# Fitting a minibinder to a Streptomyces ATP-binding protein

A site made largely of β-strands poses a double chemical problem. Exposed backbone groups need hydrogen-bond partners when water is displaced, and the side chains form a shallow surface that mixes greasy, polar and charged patches. Here such a site belongs to an ATP-binding protein from Streptomyces, and the binder has 88 residues.

Target sequence: MDTATATATAIATAPASASAPEPPTHPSTVHHPLPPGPQAAREARRVAAWLLAVHPVGRPHDTTEDILLIVSELTSNALRHARPPYALTLSVESGRAGIALSDASPSLPRQHGGRGPLATRGRGLAIIRALGAELFVSPAPLGKQVIAVLTWPE

Starting binder: MSEEERRRSRIRLSLEDEDGDTVSIELNAEITFRKEGDEYVVTIKLADGTTLELIGDKPIDMPFVLFLLAMHFYPFLKERLEEKKRRR

Folding the sequences together gives this model.
């Protein structure tokens, strides 16, 4: 039991609306450094499986397997194409999961409106899209992170 | 004819640990949604001058921005909570 569970809640306040701004659920989040090299994928899957097992919100059986596959594909992509250190951030709430894999490779700037950072170069990213997840890239303190977001009906 | 949407939002981020101890912060953010070629770009400007940028190949909505902010600030909130507990 090396990892403590913490819950983060984001609350948006609409500027002029009478509506309640809070989201309906609290995401359960883990942030976990990964070892360099081949053990990273096993560790990422172990941490993700643990969080999904302790998260109380029900989800379809296929969705749990899809999240674990996305974790594996993102980690494998980083191992093949990016430099350590790696870290996994996984956040799960009712109807949505966010999976972020950070690494120490810089985001390449767009040069002249050419290919963006999400251009499909590897089969792993194509698999993630085929599962219905949306892909994003953002800067991270050590380099960059690739983020997959999967949604499902509640 | 603008391809840009801008919003101002007050956002509350909270963290609760297993002991039930909590920490919260509130952020005032200016969030700009725009499209550049085939990419969708969101810029999040915070009152302290911090600027975050998210680039995707599909439209990015406000619920995703909130989700990303919670993930981004998680280590900061955790450190603040641990500091609060040490000063008891």

None of these binders was made or assayed, so every structure and outcome is a computed prediction. Each variant is compared with the working design, the best one so far.

## 1. F67L

What happens when leucine replaces the binder's helical Phe67? The variant comes out far behind in the prediction. The ring lies against the target's Ser91, Glu93, Arg96, Ala97 and Gly98, and without it the binder cannot be placed reliably. Glycine leaves the sheet exposed, and a broad ring probably covers it better.

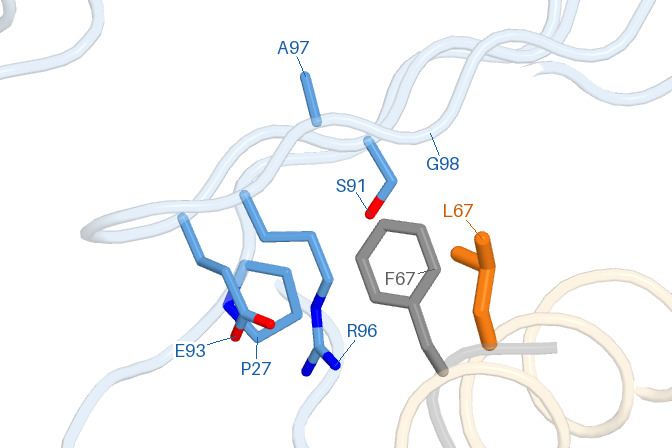
F67L laid onto the earlier pose, with the old side chain gray, the new one orange and target residues, including Ser91 and Gly98, blue. Throughout, dashed lines are the polar contacts of just the one model drawn; the text counts only contacts that most of the models share.

## 2. E39F

How does phenylalanine fare in place of Glu39, on the binder's third strand? It comes out behind in the prediction. Glutamate forms a salt bridge with the target's Arg110, which an uncharged ring cannot do. That loss may be the cause, though the variant has no dependable pose to inspect.

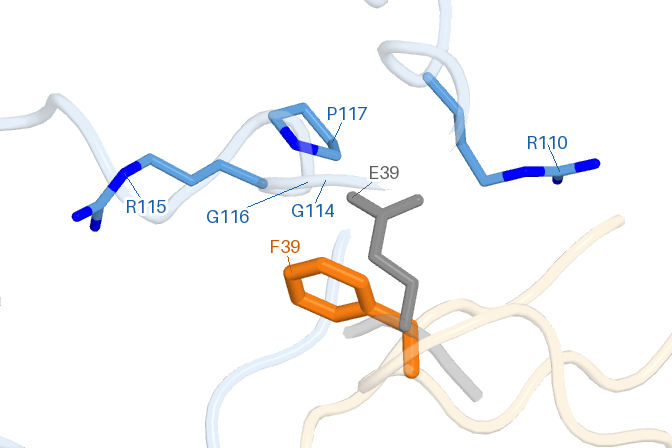
E39F with target Arg110, Arg115 and Gly116.

## 3. R10G/F67L

What if F67L is paired with glycine at position 10 of the binder's first strand? The pair falls behind in the prediction. The binder's Arg10 only grazes target residues Ile11 to Thr13, while Phe67 covers a broad patch. The modelled placement is again uncertain, leaving unexplained why the setback is smaller than with F67L alone.

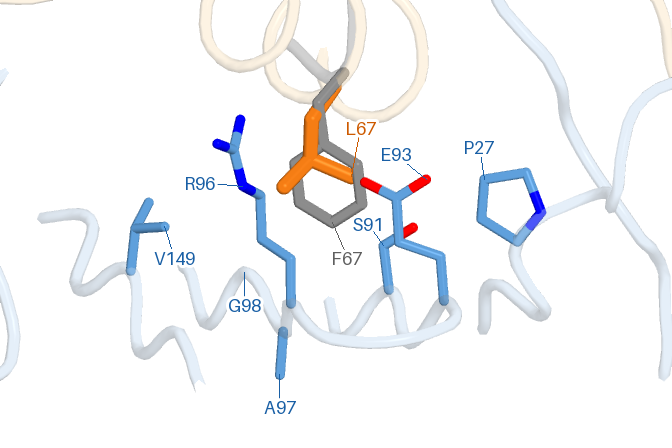
F67L with target Ser91, Arg96, Gly98 and Val149.

## 4. L15V/H72R

What comes of valine at position 15 in the first strand, together with arginine at 72 in the helix? This variant comes out far ahead in the prediction and becomes the working design.

Leu15 touches the target's Ala6 and Ala8, whereas valine keeps only Ala6. His72 has no lasting contact, while arginine brushes target Pro139 to Pro141 and Gln145. The binder's Leu68 also gains contact with target Ile147. Valine's preference for strands may help, as may arginine's reach, but neither mutation can be credited alone.

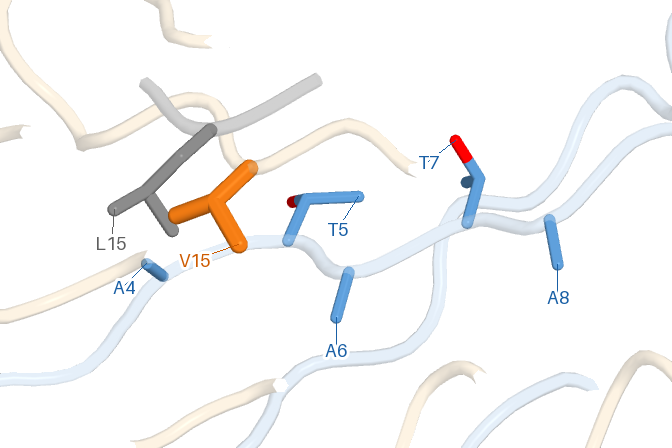
L15V with target residues Ala4 through Ala8.

## 5. F67E

Does a charged glutamate suit binder position 67? The prediction puts it far behind. It makes a salt bridge with the target's Arg96, but sits near the like-charged Glu93 and gives up most of the ring's packing. The binder's Met71 also loses target Ser91. An ion pair seems a poor trade for covering this surface.

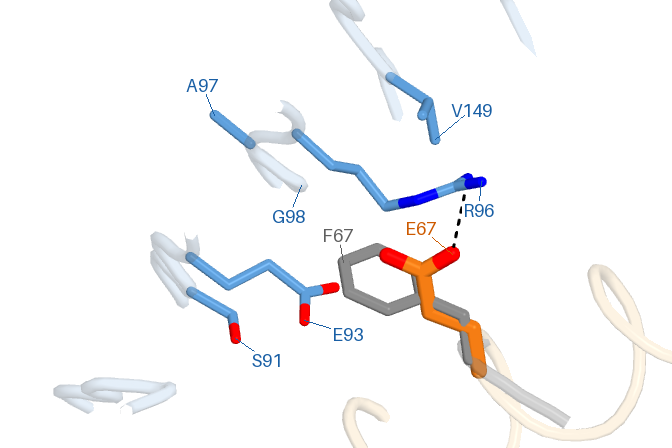
F67E with target Glu93, Arg96 and Gly98.

## 6. R12W/M71Y

What do two aromatics do, tryptophan at strand position 12 and tyrosine at helix position 71? They come out far behind in the prediction, with no trustworthy placement. The binder's Arg12 pairs its backbone with target Thr9 and rests on Ile11, while Met71 lies across target Thr89, Ser91 and Gly98 to Ala100. Rigid tyrosine may not fit where methionine bends, but tryptophan could equally be responsible.

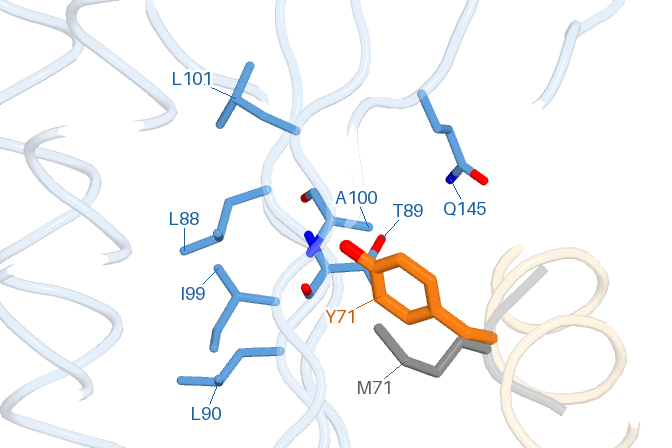
M71Y laid onto the earlier pose, with target Thr89, Ile99 and Ala100.

## 7. E39R

What if the charge at binder position 39 is reversed? Arginine lands far behind in the prediction. The salt bridge to target Arg110 disappears with no stable contact in its place, and the binder's Leu68 loses target Phe136. Together with E39F, this suggests a preference for negative charge here.

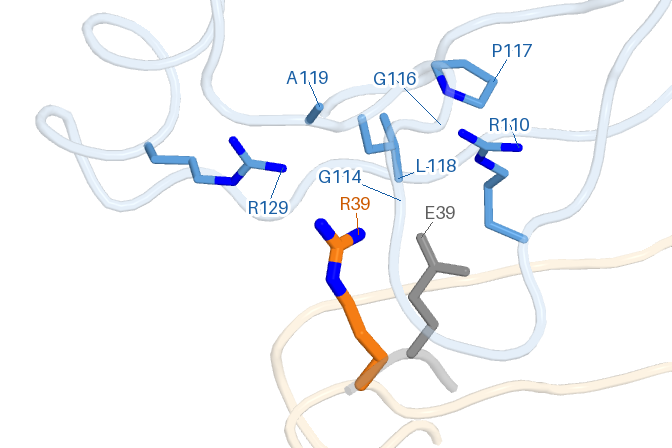
E39R with target Arg110, Gly116 and Arg129.

## 8. L68F

How does the helix respond when Leu68 grows into phenylalanine? The variant comes out ahead in the prediction, and the mutation is carried forward. Leucine touches the target's Phe136 and Ile147, while the ring touches Ser138 and Ile147, perhaps filling that space better.

The binder's fourth strand gains contacts too: Leu54 with target Phe136, and Ile55 with target Pro139. Binder Glu53 takes over the salt bridge to target Arg110 from Glu39, and Phe67 loses target Val149.

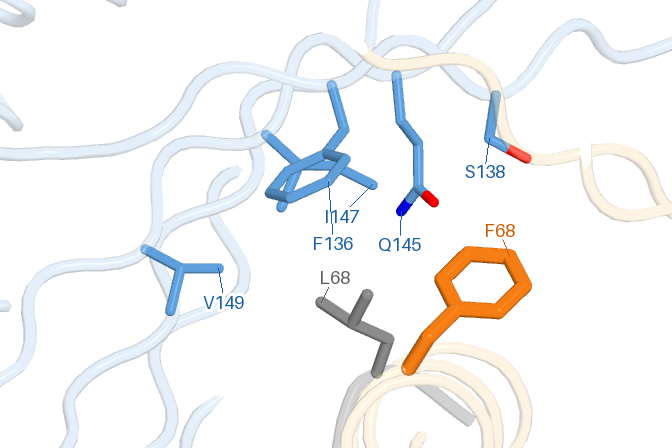
L68F with target Phe136, Ser138 and Ile147.

## 9. F64I

And if Phe64, one helical turn away, shrinks to isoleucine? This comes out ahead in the prediction and joins the working design. Both side chains rest on the target's Phe136 and Val149, but the binder's Phe67 now regains Val149. The smaller residue may leave the neighbouring rings room to settle.

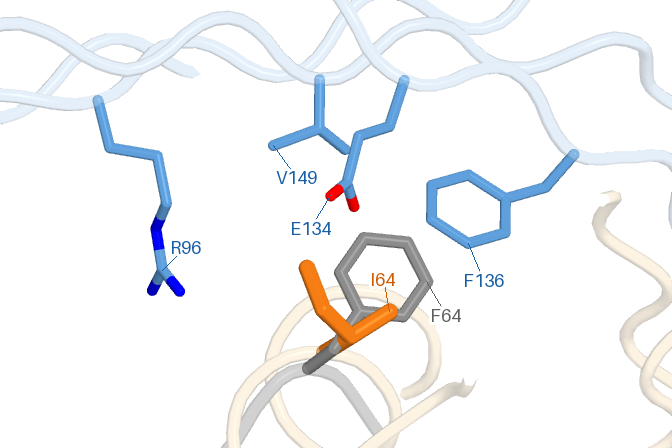
F64I with target Phe136 and Val149.

## 10. E53M

What does methionine do in place of Glu53 on the binder's fourth strand? It comes out level in the prediction and is not kept. The backbone hydrogen bond to target Ser138 persists, and added packing against Pro139 brings no clear benefit.

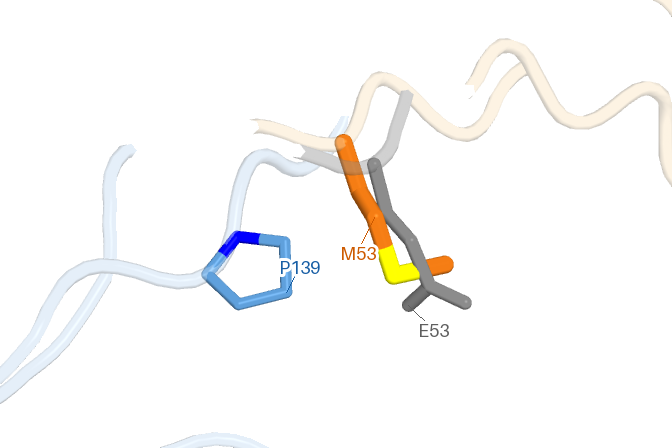
E53M with target Pro139.

## 11. R8T/E16A

What follows when two charged residues of the first strand become threonine and alanine? The prediction is about even, so the working design stands. Binder position 8 loses target Met1, while Ala70 gains target Ala6. Position 16 still pairs through its backbone, with target Thr5 instead of Ala8 and Ala10. Such bonds need no particular side chain, which may explain the tolerance.

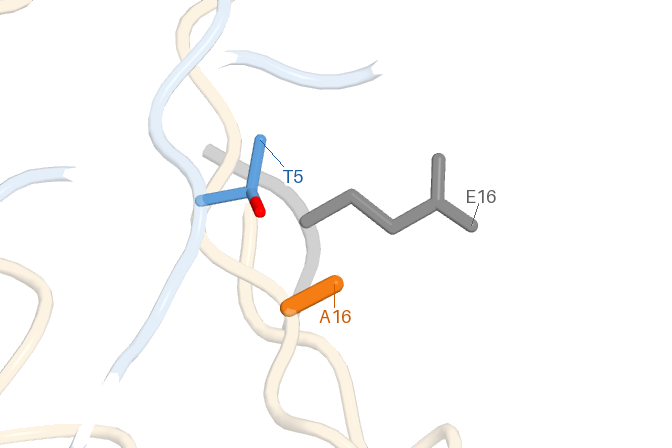
E16A with target Thr5.

## 12. M62Q

Does it matter if the binder's helical Met62 becomes polar glutamine? The two come out level in the prediction, and methionine stays. It only skims target Ala4, and glutamine makes no persistent contact, so little seems to be at stake.

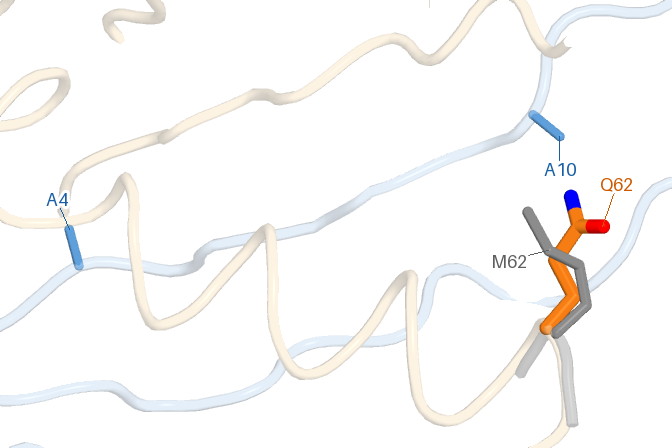
M62Q with target Ala4 and Ala10.

## 13. R8W

How about a bulky tryptophan at binder position 8? The prediction hardly moves, and the mutation is left out. Arginine rests on target Met1, whereas tryptophan just brushes Ala14. As with threonine, the position appears peripheral.

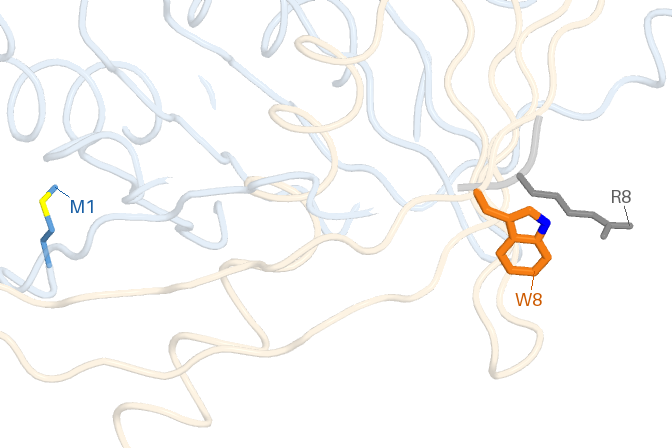
R8W with target Met1.

## 14. S14T

What does an extra methyl group do at the binder's Ser14? Threonine draws level in the prediction and is not adopted. Backbone pairing moves from target Ala6 and Ala8 to Thr7, and binder Tyr74 gains a hydrogen bond to the backbone of target Ala4. The strands seem able to align in several comparable ways.

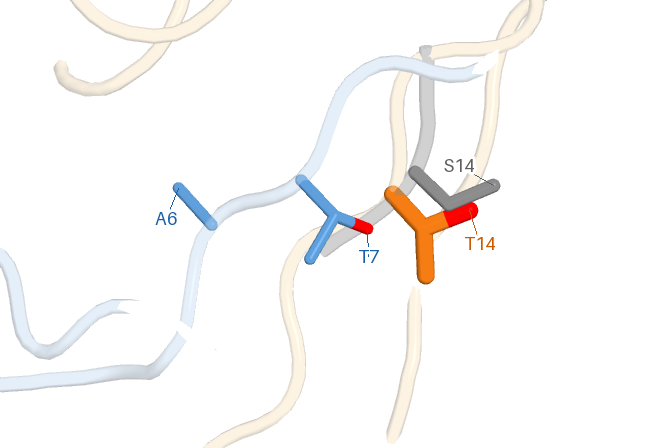
S14T with target Ala6 and Thr7.

## 15. D57M/P75T

What results from methionine at loop position 57 and threonine at helix position 75? The variant comes out far behind in the prediction and sits differently on the target. Asp57 forms a salt bridge with target Arg129, while methionine merely grazes Ile11. Pro75 rests on target His31, while threonine finds no steady partner. Either loss could underlie the shift.

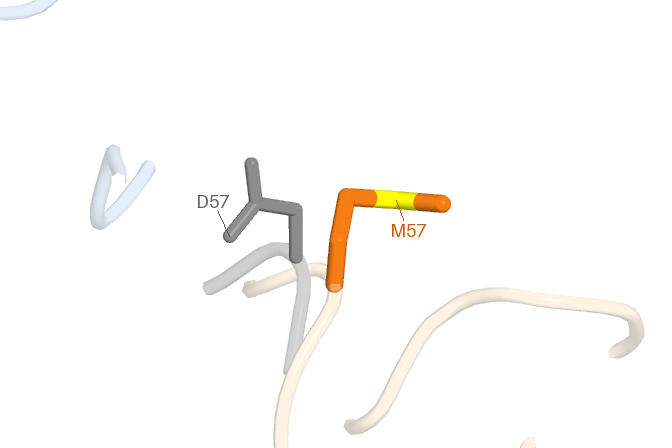
D57M with the old binder laid onto the new pose and no target residue near enough to draw.

## 16. I64T

How does threonine, branched like isoleucine but polar, do at binder position 64? It comes out even in the prediction, so isoleucine remains. Contact with target Phe136 survives, and losing Val149 has no evident cost.

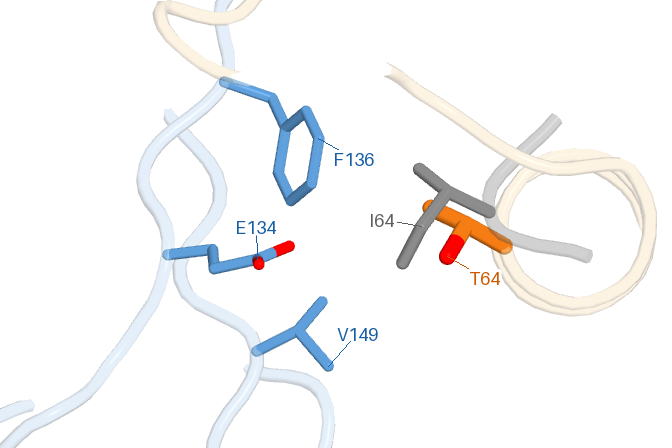
I64T with target Glu134, Phe136 and Val149.

## What this target wants from a binder

The best design carries L15V/F64I/L68F/H72R. It comes out far ahead of the start in the prediction, with a confidently modelled interface.

Final binder: MSEEERRRSRIRLSVEDEDGDTVSIELNAEITFRKEGDEYVVTIKLADGTTLELIGDKPIDMPIVLFFLAMRFYPFLKERLEEKKRRR

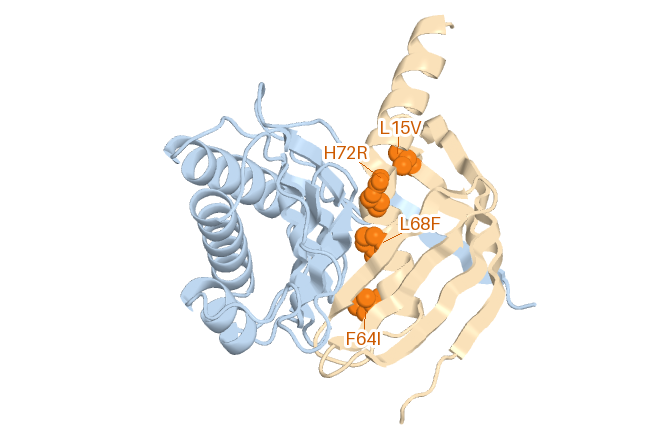
The final complex, with the target pale blue, the binder pale orange and side chains that differ from the start as orange spheres.

The predictions favor a helix that covers the target's sheet with nonpolar side chains: Phe67 over target Ser91 and Gly98, Phe68 against Ser138 and Ile147, and Met71 across Thr89 and Ala100. At binder position 64, beside target Phe136, they favor a compact branched residue, either isoleucine or threonine. Val15 and Arg72 are supported only as a pair.

The binder's first strand pairs through its backbone with the target's alanine- and threonine-rich N-terminus, although the exact alignment is uncertain, and its fourth strand bonds to target Val137 and Ser138. Binder positions 8, 14, 16, 53 and 62 tolerate the mutations tried.

Glutamate is favored at binder position 39, even though the final model shows it against target Gly116 rather than bridged to Arg110. The predictions argue against an aromatic or positive residue there, against shrinking or charging Phe67, and against the combinations R12W/M71Y and D57M/P75T.